# Antibody Fv variants against a Bacteroidota Rieske (2Fe-2S) protein

The target is a Rieske (2Fe-2S) protein from Bacteroidota, or possibly one domain of it.

Target sequence: MYADNLQNWNLVFNSTAELKKSLIENKTGKRQIQDKWICFLFYNEKLYAFEEMCPHQQKSLLGAQCINGDIVCPFHQYKFNLQTGCGHDLSLQTYPIKKESDRYYIQLF

Starting Fv, numbered sequentially along each chain: VH: EVKLQESGGGLVQPGGSMKLSCVASGFDSDSYIMSWVRQSPEKGLEWVAEIIYVGDESATHYAESVKGKFIISRDDSKSRLYLQMNSLRAEDTGIYYCVLRILEFEPNTYWGQGTSVTVSS VL: DIQLTQSPAFMAASPGEKVTITCSVSSSISSGSLHWYQQKSETSPKPWIYGTDVLESGVPVRFSGSGSGTSYSLTISSMEAEDAATYYCQQSYDNVLTFGGGTKLEIK

Structure prediction before any mutation:
Amino acid sequence: MYADNLQNWNLVFNSTAELKKSLIENKTGKRQIQDKWICFLFYNEKLYAFEEMCPHQQKSLLGAQCINGDIVCPFHQYKFNLQTGCGHDLSLQTYPIKKESDRYYIQLF
Amino acid sequence: EVKLQESGGGLVQPGGSMKLSCVASGFDSDSYIMSWVRQSPEKGLEWVAEIIYVGDESATHYAESVKGKFIISRDDSKSRLYLQMNSLRAEDTGIYYCVLRILEFEPNTYWGQGTSVTVSS
Amino acid sequence: DIQLTQSPAFMAASPGEKVTITCSVSSSISSGSLHWYQQKSETSPKPWIYGTDVLESGVPVRFSGSGSGTSYSLTISSMEAEDAATYYCQQSYDNVLTFGGGTKLEIK
Repeated sequence: MYADNLQNWNLVFNSTAELKKSLIENKTGKRQIQDKWICFLFYNEKLYAFEEMCPHQQKSLLGAQCINGDIVCPFHQYKFNLQTGCGHDLSLQTYPIKKESDRYYIQLF
Repeated sequence: EVKLQESGGGLVQPGGSMKLSCVASGFDSDSYIMSWVRQSPEKGLEWVAEIIYVGDESATHYAESVKGKFIISRDDSKSRLYLQMNSLRAEDTGIYYCVLRILEFEPNTYWGQGTSVTVSS
Repeated sequence: DIQLTQSPAFMAASPGEKVTITCSVSSSISSGSLHWYQQKSETSPKPWIYGTDVLESGVPVRFSGSGSGTSYSLTISSMEAEDAATYYCQQSYDNVLTFGGGTKLEIK
């Protein structure tokens, strides 16, 4: 049990079962963590996290999907690489995820 | 309590048109997917179309089999979903279900009771 | 499109009997994208098992799901009369949602 997170690691899911009940596979959902809205995407057995607002027009990425390795904005088809957040000369802020003992954590700055 | 109620089905001749509607109530979210799924003895369950909403933004997607024939839409009150079906053929016969999936955490899937569409001479 | 093939198409089971229904997928998908529905006569399909192995609310614990890649199954550990229904698998791995053809399960 983590009593303190001095490295900005925050628990987001207590188990893979909880994660599966919280997110639609390959559809972005969101949760507020430390006053930031974070989008989460569960795809191909991995959890990804990134800022909610698309840098193109500051539109929400809620509901976005991974298509051919890219996060695709559902409203204007802008693409960002799922691993790096880079695309179209823009950069989407991504956040590290780690899984320990079937628990999922996110690192915020 | 979430409720979905379809209407607008019936008998239509090949080449004809029909507009289905679905009234949705009992949920409090501006971020969700509404879909039409049809069921027939020949093809079983088949996804037809969806419209995704996030706040004031929307996007539509269609199965290849109905592109250019069907149009999914929602009225301005956000309570009523439509499926305009054009150039109908016998293979479009089936029960059409309205389906709601909420995008926030703990998503649930809700199905209406269905409305029957028969395309026959 | 990703094709789902269910087997068997029809079966009957006695009370207490173990039942296994399979779903074969034409190409590998993630286990979080395979779902099961139960449909009884004259009603709409009901979500039953989500993400291969997570039971929906109200589903009896005698139901379970398993699988990975291209092979998935739904199991009833001890058949009861109320379990007679048609069961469908469904994938959500890509943008084209597809369903299996269904397995009609009857009580003997």

All structures and outcomes here are computed predictions, and none has been tested experimentally.

## 1. Heavy R101Y

Heavy Arg101, in CDR-H3, rests against target Ile24. For R101Y, the model expects binding to fall. The mutant cannot be placed reliably, so its contacts are unknown. A rigid ring may fit this loop less easily than flexible arginine does. The starting Fv remains the working design.

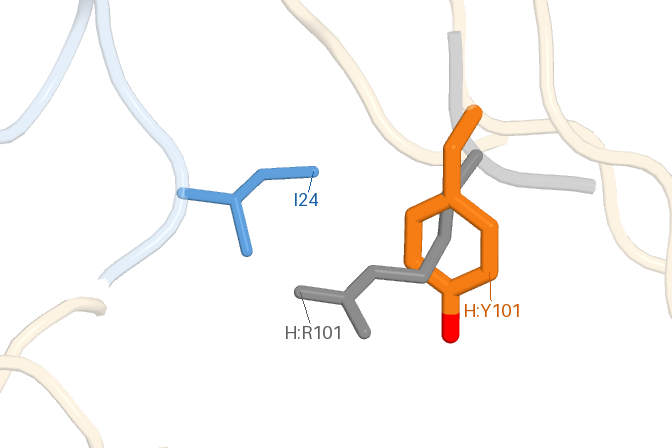
Heavy R101Y beside target Ile24, with the old side chain gray, the new one orange and the target blue. Dashes in these pictures mark polar contacts in a single prediction; the text goes by what most predictions agree on, which may be fewer bonds.

## 2. Light S30N

Light Ser30, in CDR-L1, hydrogen-bonds to target Glu25. Against the working design, the S30N mutant is predicted to bind more weakly, and it is set aside. No dependable complex emerges. Asparagine can also donate a hydrogen bond, so lost bonding capacity is an unlikely explanation.

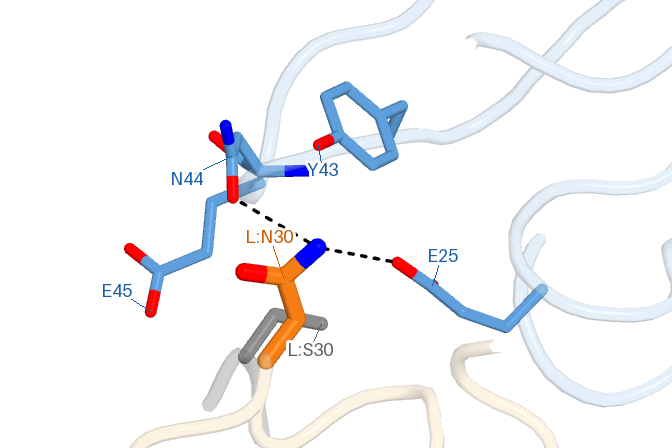
Light S30N with target Glu25, Tyr43, Asn44 and Glu45.

## 3. Light Y50R

Light Tyr50, a framework residue, lies against target Lys20 and hydrogen-bonds to the backbone of target Leu23. Predicted binding strength for Y50R is lower than for the working design, which stands. The placement is uncertain, but replacing an aromatic surface with a positive charge beside a lysine is plausibly unfavorable.

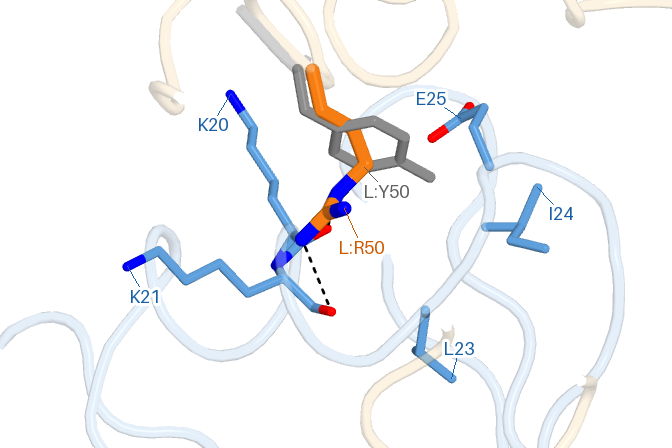
Light Y50R with target Lys20, Lys21 and Leu23.

## 4. Heavy V54D

Heavy Val54, in CDR-H2, contacts target Leu62 and Phe75. With V54D, the model expects binding to weaken, and the swap is dropped. Although the docking is unresolved, a carboxylate would probably pay to shed water between these hydrophobic residues without finding a compensating partner.

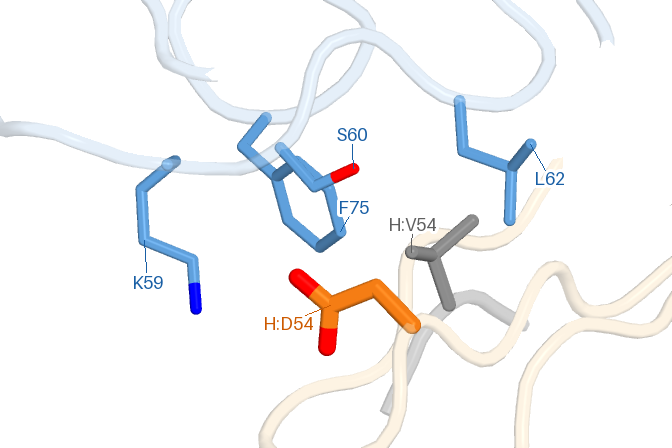
Heavy V54D with target Lys59, Leu62 and Phe75.

## 5. Light N95I

Light Asn95, in CDR-L3, hydrogen-bonds to target Gln65. Compared with the working design, N95I is the weaker predicted binder and is not kept. Its position on the target is unclear. Isoleucine has no polar side-chain group to offer the glutamine, which may account for the loss.

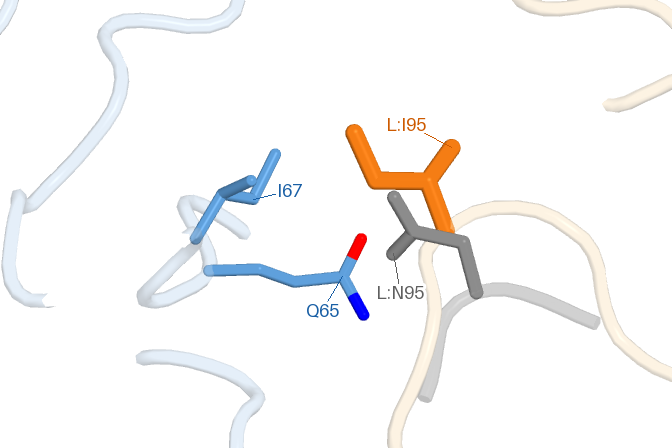
Light N95I with target Gln65 and Ile67.

## 6. Heavy R101M; light S30F, S33R, G51D

Heavy Arg101 touches target Ile24. Light Ser30 hydrogen-bonds to target Glu25, light Ser33 lies against that glutamate, and the light Gly51 backbone bonds to target Lys20. Modelled binding strength falls below that of the working design, which is retained. No trustworthy arrangement results. Three small light-chain residues grow at once, so crowding is possible, but no single swap can be blamed.

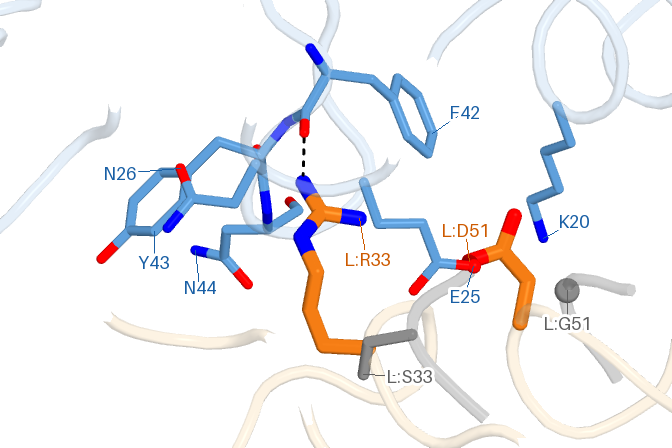
Light S33R and G51D with target Lys20, Glu25, Asn26 and Tyr43.

## 7. Heavy F105Y

Heavy Phe105, in CDR-H3, sits among target Phe13, Ser22, Leu23, Lys30, Arg31 and Phe40. For F105Y, the model expects binding to rise, and this mutant becomes the working design. Tyr105 gives up the pocket and only grazes target Ser22. Its hydroxyl may be ill suited to burial there, but the contacts do not explain the improvement.

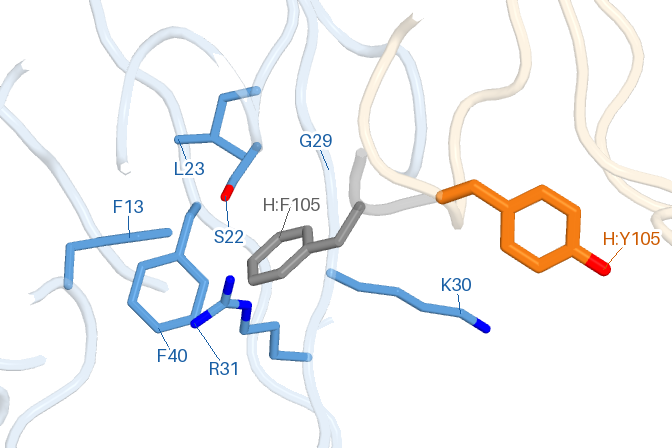
Heavy F105Y with target Phe13, Ser22, Leu23, Arg31 and Phe40.

## 8. Heavy E50W, E57W; light S33N, V54Y

In the starting complex, heavy Glu50 and Glu57 form salt bridges with target Lys27 and Lys59, respectively, and Glu57 also touches target Phe75. Light Ser33 meets target Glu25, while light Val54 rests on target Ala17, Lys20 and Lys21. Set against the working design, this mutant is predicted to bind far more weakly and is discarded. It has no reliable placement. Removing two acids near lysines while adding three large rings could cost both charge pairing and fit.

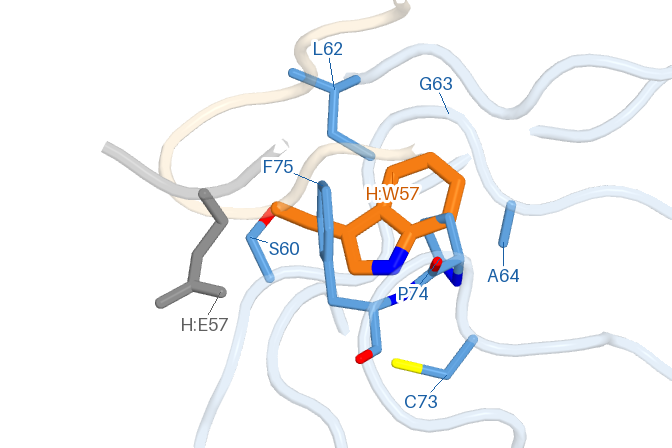
Heavy E57W, laid onto the earlier design's pose, with target Ser60, Leu62, Pro74 and Phe75.

## 9. Heavy Y105L, E106G; light S30N, E56D

Heavy Tyr105 grazes target Ser22, and heavy Glu106 brushes target Lys21 and Ser22. Light Ser30 hydrogen-bonds to target Glu25, while light Glu56 has no lasting contact. Predicted binding strength is far higher than for the working design, and all four swaps are carried forward.

Heavy Leu105 occupies the pocket of target Phe13, Leu23, Gly29, Lys30, Arg31 and Phe40. Its main chain bonds to that of target Lys30, as the main chain of heavy Gly106 does to that of target Ser22. Light Asn30 keeps the Glu25 bond and reaches target Tyr43 and Asn44, while light Asp56 skims target Lys21. Elsewhere, heavy Ile52 meets target Phe75, heavy Glu57 bonds to target His76, and heavy Glu104 touches target Lys30. Heavy Pro107 leaves target Ser22 and Leu23, and light Ser31 loses its backbone bond to target Glu45.

Glycine's flexibility may let CDR-H3 seat the leucine and pair its backbone with the target, though the swaps share the credit. S30N, unfavorable alone in mutant 2, is at least tolerated here.

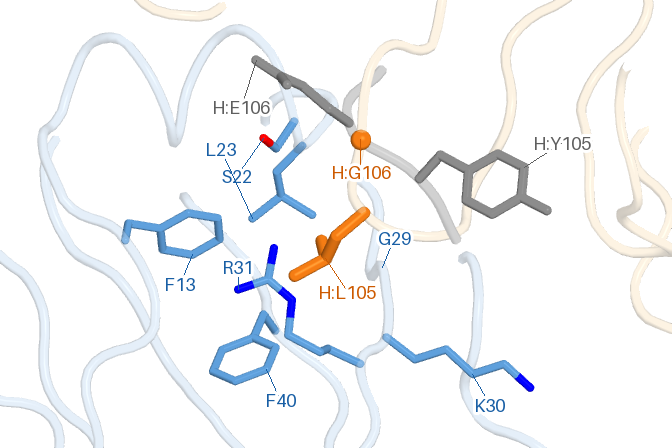
Heavy Y105L and E106G, with the old binder laid onto the new pose, near target Phe13, Ser22, Leu23, Lys30 and Phe40.

## 10. Heavy R101Y

Heavy Arg101 still rests against target Ile24. For R101Y in this background, the model expects binding to rise, and the mutant becomes the working design.

Tyr101 touches target Ile24 and Lys27 and hydrogen-bonds to the Ile24 backbone. Heavy Leu103 gains a main-chain bond with target Lys30, and the light Ser33 backbone bonds to target Glu25, while heavy Asn108 loses a bond to the target Lys21 backbone. The same swap is unfavorable in mutant 1, so the remodelled CDR-H3 probably positions the ring to use both its face and its hydroxyl.

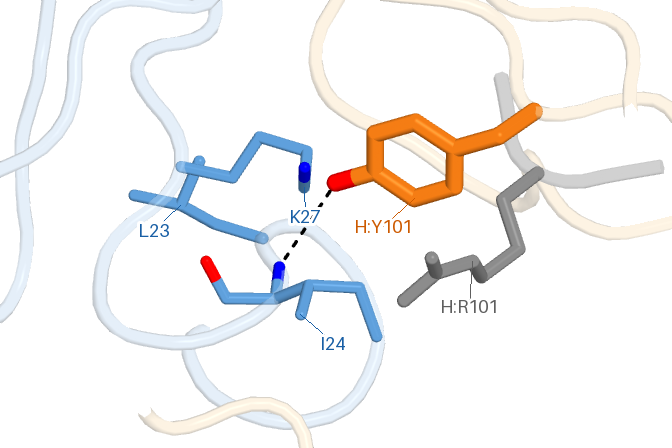
Heavy R101Y with target Leu23, Ile24 and Lys27.

## 11. Heavy A59L; light S33G, D56A, S92W

Heavy Ala59 contacts target Phe75, and the light Ser33 backbone bonds to target Glu25. Light Asp56 skims target Lys21, and light Ser92 lightly touches target Ile24 and Glu25. Relative to the working design, this mutant is predicted to bind much more weakly and is not adopted.

Heavy Leu59 meets target Pro74 instead, light Gly33 only brushes Glu25, and light Ala56 has no lasting contact. Light Trp92 lies against target Ile24 and Lys27, the partners of heavy Tyr101. Heavy Pro107 gains target Lys21 and light Asn95 bonds to Lys27, but heavy Val54 leaves Phe75, and the Tyr101–Ile24 and Leu103–Lys30 bonds between heavy chain and target disappear. Tryptophan may compete with the tyrosine, although its effect is not isolated.

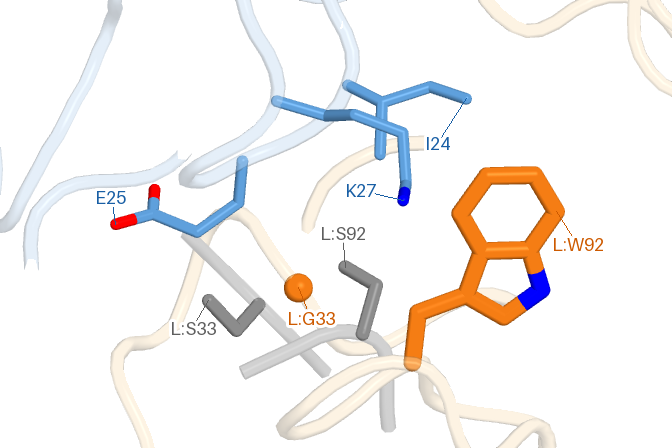
Light S92W and S33G with target Ile24, Glu25 and Lys27.

## 12. Heavy I52M, Y101F; light Y93D, N95V

Heavy Ile52 touches target Phe75, and heavy Tyr101 engages target Ile24 and Lys27. Light Tyr93 hydrogen-bonds to target Tyr43 and, through its backbone, to target Asn26. Light Asn95 grazes target Gln65. Modelled binding strength is far below that of the working design, which stands. The complex is unresolved. Both tyrosine hydroxyls are removed, and their lost bonds may contribute.

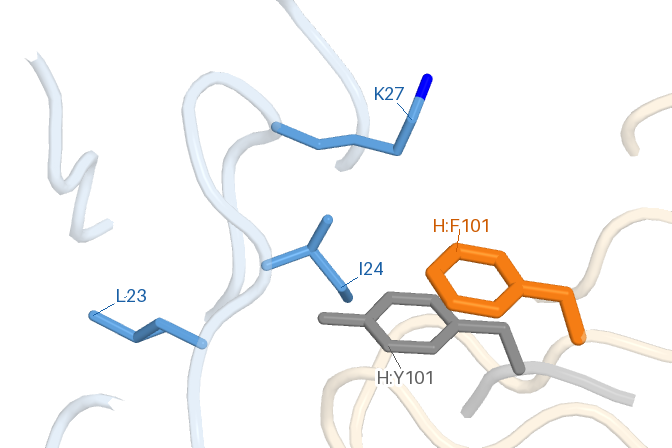
Heavy Y101F with target Leu23, Ile24 and Lys27.

## 13. Heavy L105F

Heavy Leu105 contacts target Phe13, Leu23, Gly29, Arg31 and Phe40 and makes a main-chain bond with target Lys30. For L105F, the model expects binding to fall, so leucine stays.

Phe105 fills much the same pocket but lacks the main-chain bond and the Gly29 contact. Light Asn30 also loses target Tyr43, and light Ser33 loses its bond to target Glu25. The larger ring probably holds the loop slightly out of register. This single swap supports leucine over phenylalanine in the present loop.

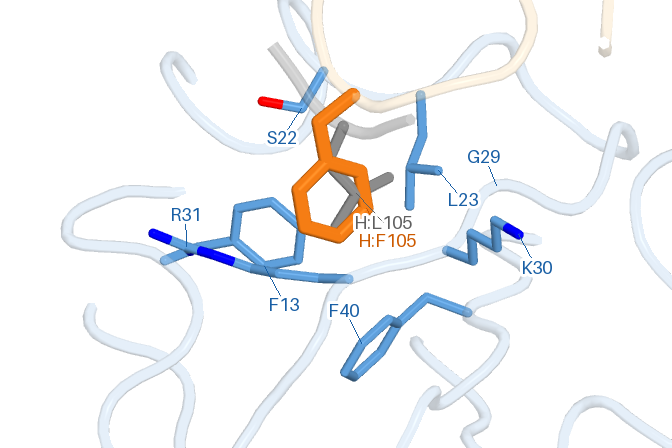
Heavy L105F with target Phe13, Leu23, Gly29, Lys30 and Phe40.

## 14. Heavy S58M, L103Y; light S33N, S92H

Heavy Ser58 brushes target Phe75, while heavy Leu103 touches target Leu62 and pairs its backbone with target Lys30. The light Ser33 backbone bonds to target Glu25, and light Ser92 grazes target Ile24 and Glu25. Beside the working design, this mutant is a far weaker predicted binder and is dropped. Its docking is uncertain. Every swap adds bulk, which may obstruct the close approach that backbone bonds require.

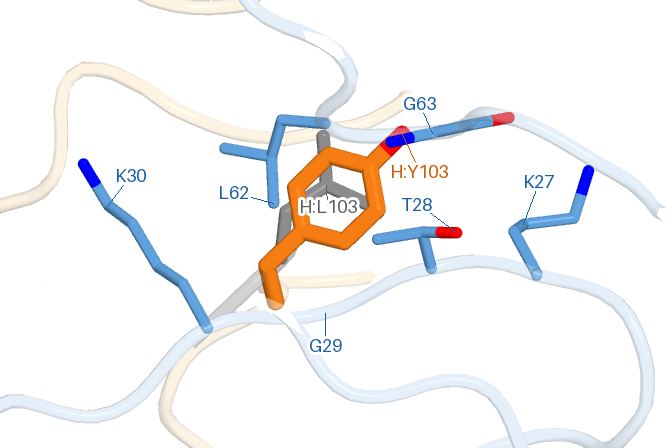
Heavy L103Y, laid onto the earlier design's pose, with target Gly29, Lys30, Leu62 and Gly63.

## 15. Light D56Q

Light Asp56, in CDR-L2, makes only glancing contact with target Lys21. Predicted binding strength for D56Q is far lower than for the working design, so aspartate stays.

Gln56 has no lasting contact, and the Fv shifts on the target. Heavy Pro107 meets target Lys21 and Ile24, and light Tyr50 bonds to the target Glu25 backbone. However, heavy Tyr101 loses its bond to Ile24, and heavy Leu103 and Glu104 lose their hold on target Lys30. Attraction between the acid and Lys21 may help orient the Fv, but so marginal a contact hardly explains the size of the drop.

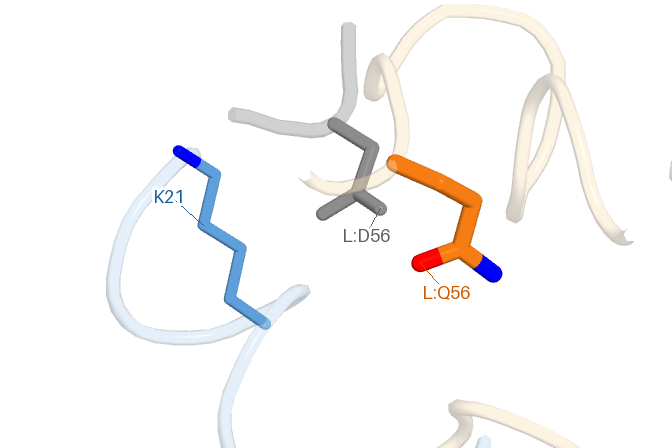
Light D56Q beside target Lys21.

## 16. Heavy I52L, E57D, L103N; light G32L

Heavy Ile52 and Glu57 touch target Phe75, and Glu57 forms a salt bridge with target Lys59. Heavy Leu103 engages target Lys30 and Leu62, and the light Gly32 backbone bonds to target Glu25. For these swaps together, the model expects binding to fall sharply, and none is kept. No credible placement is found. A shorter acid, a polar group against Leu62 and bulk beside Glu25 are all possible causes.

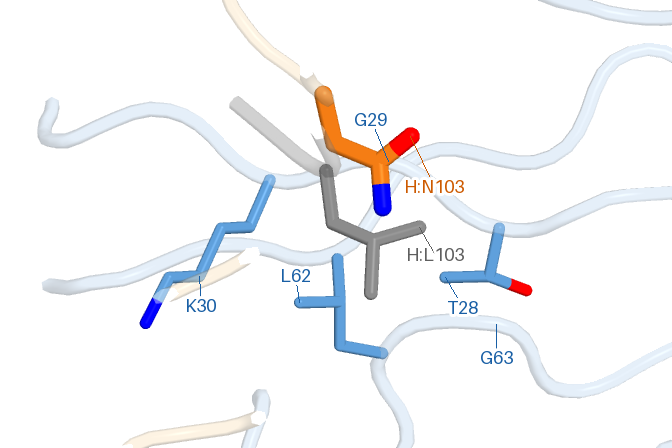
Heavy L103N with target Gly29, Lys30, Leu62 and Gly63.

## 17. Heavy S31Q, I52L, L105M; light V54M

Heavy Ser31 skims target Lys30 and Leu62, heavy Ile52 touches target Phe75, and heavy Leu105 fills the pocket by target Phe13 and Phe40. Light Val54 rests on target Ala17, Lys20 and Lys21. Against the working design, this mutant is predicted to bind far more weakly and is set aside.

Heavy Gln31 bonds to Lys30 and touches Leu62, heavy Leu52 adds target Pro74, and light Met54 loses Ala17. Heavy Glu50, Glu57 and Pro107 gain contacts with target Lys27, Lys59 and Lys21, respectively. Yet heavy Met105 makes no lasting contact, heavy Tyr101 loses its bond to target Ile24, and heavy Leu103 and Glu104 lose their links to Lys30. Peripheral gains apparently cannot offset a disengaged CDR-H3, whichever swap causes it.

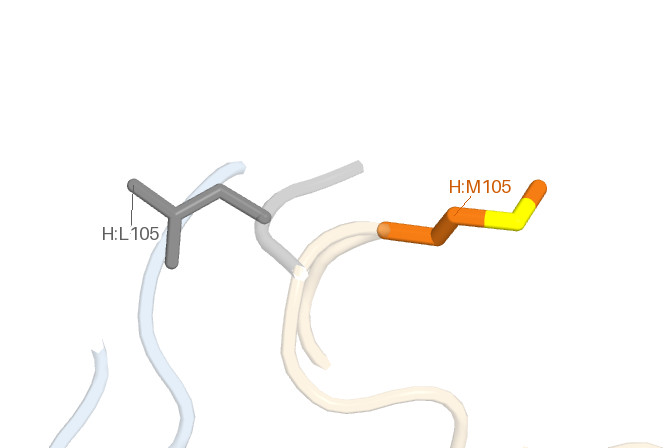
Heavy L105M, with the old binder laid onto the new pose and no target residue close enough to be drawn.

## Final design and what the predictions favor

Mutant 10 is the best overall, with a confidently modelled interface and far stronger predicted binding than the start. It carries heavy R101Y, F105L and E106G, and light S30N and E56D.

Final Fv: VH: EVKLQESGGGLVQPGGSMKLSCVASGFDSDSYIMSWVRQSPEKGLEWVAEIIYVGDESATHYAESVKGKFIISRDDSKSRLYLQMNSLRAEDTGIYYCVLYILELGPNTYWGQGTSVTVSS VL: DIQLTQSPAFMAASPGEKVTITCSVSSSINSGSLHWYQQKSETSPKPWIYGTDVLDSGVPVRFSGSGSGTSYSLTISSMEAEDAATYYCQQSYDNVLTFGGGTKLEIK

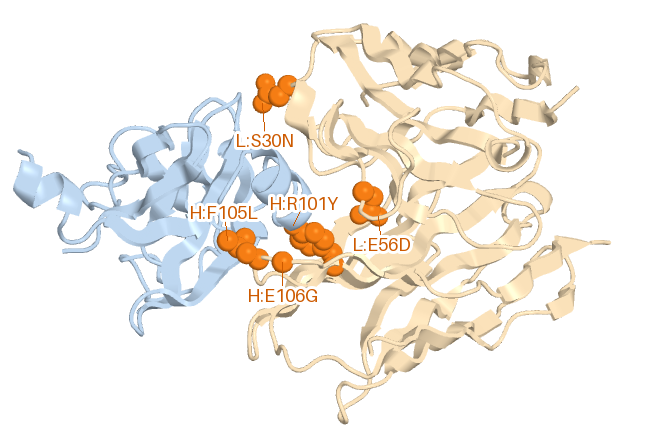
The final complex, with the target pale blue, the binder pale orange and side chains that differ from the start as orange spheres.

The predictions favor a CDR-H3 that combines hydrophobic packing with backbone pairing. Heavy position 105 is best served by leucine, in the pocket of target Phe13, Leu23 and Phe40. Beside it, heavy Gly106 bonds to the target Ser22 backbone, while heavy Leu103 and Leu105 pair with target Lys30. With that loop in place, tyrosine at heavy 101 suits target Ile24 and Lys27.

Around this core, the favored design presents compact hydrophobic residues at heavy 52, 54 and 59 to the patch of target Leu62 and Phe75. Light positions 30 to 33 stay small or polar to bond with target Glu25 and Glu45. Light Tyr50 and Val54 cover target Lys20 and Lys21, and light Tyr93 bonds to target Asn26 and Tyr43. Acids at heavy 57, light 53 and light 56 face target Lys59, Lys20 and Lys21, respectively.

Single swaps argue against aspartate at heavy 54, arginine at light 50, isoleucine at light 95, glutamine at light 56 and a return to phenylalanine at heavy 105. Combined swaps suggest, less directly, avoiding bulk near target Glu25 and new contacts that come at the expense of the CDR-H3 hydrogen bonds.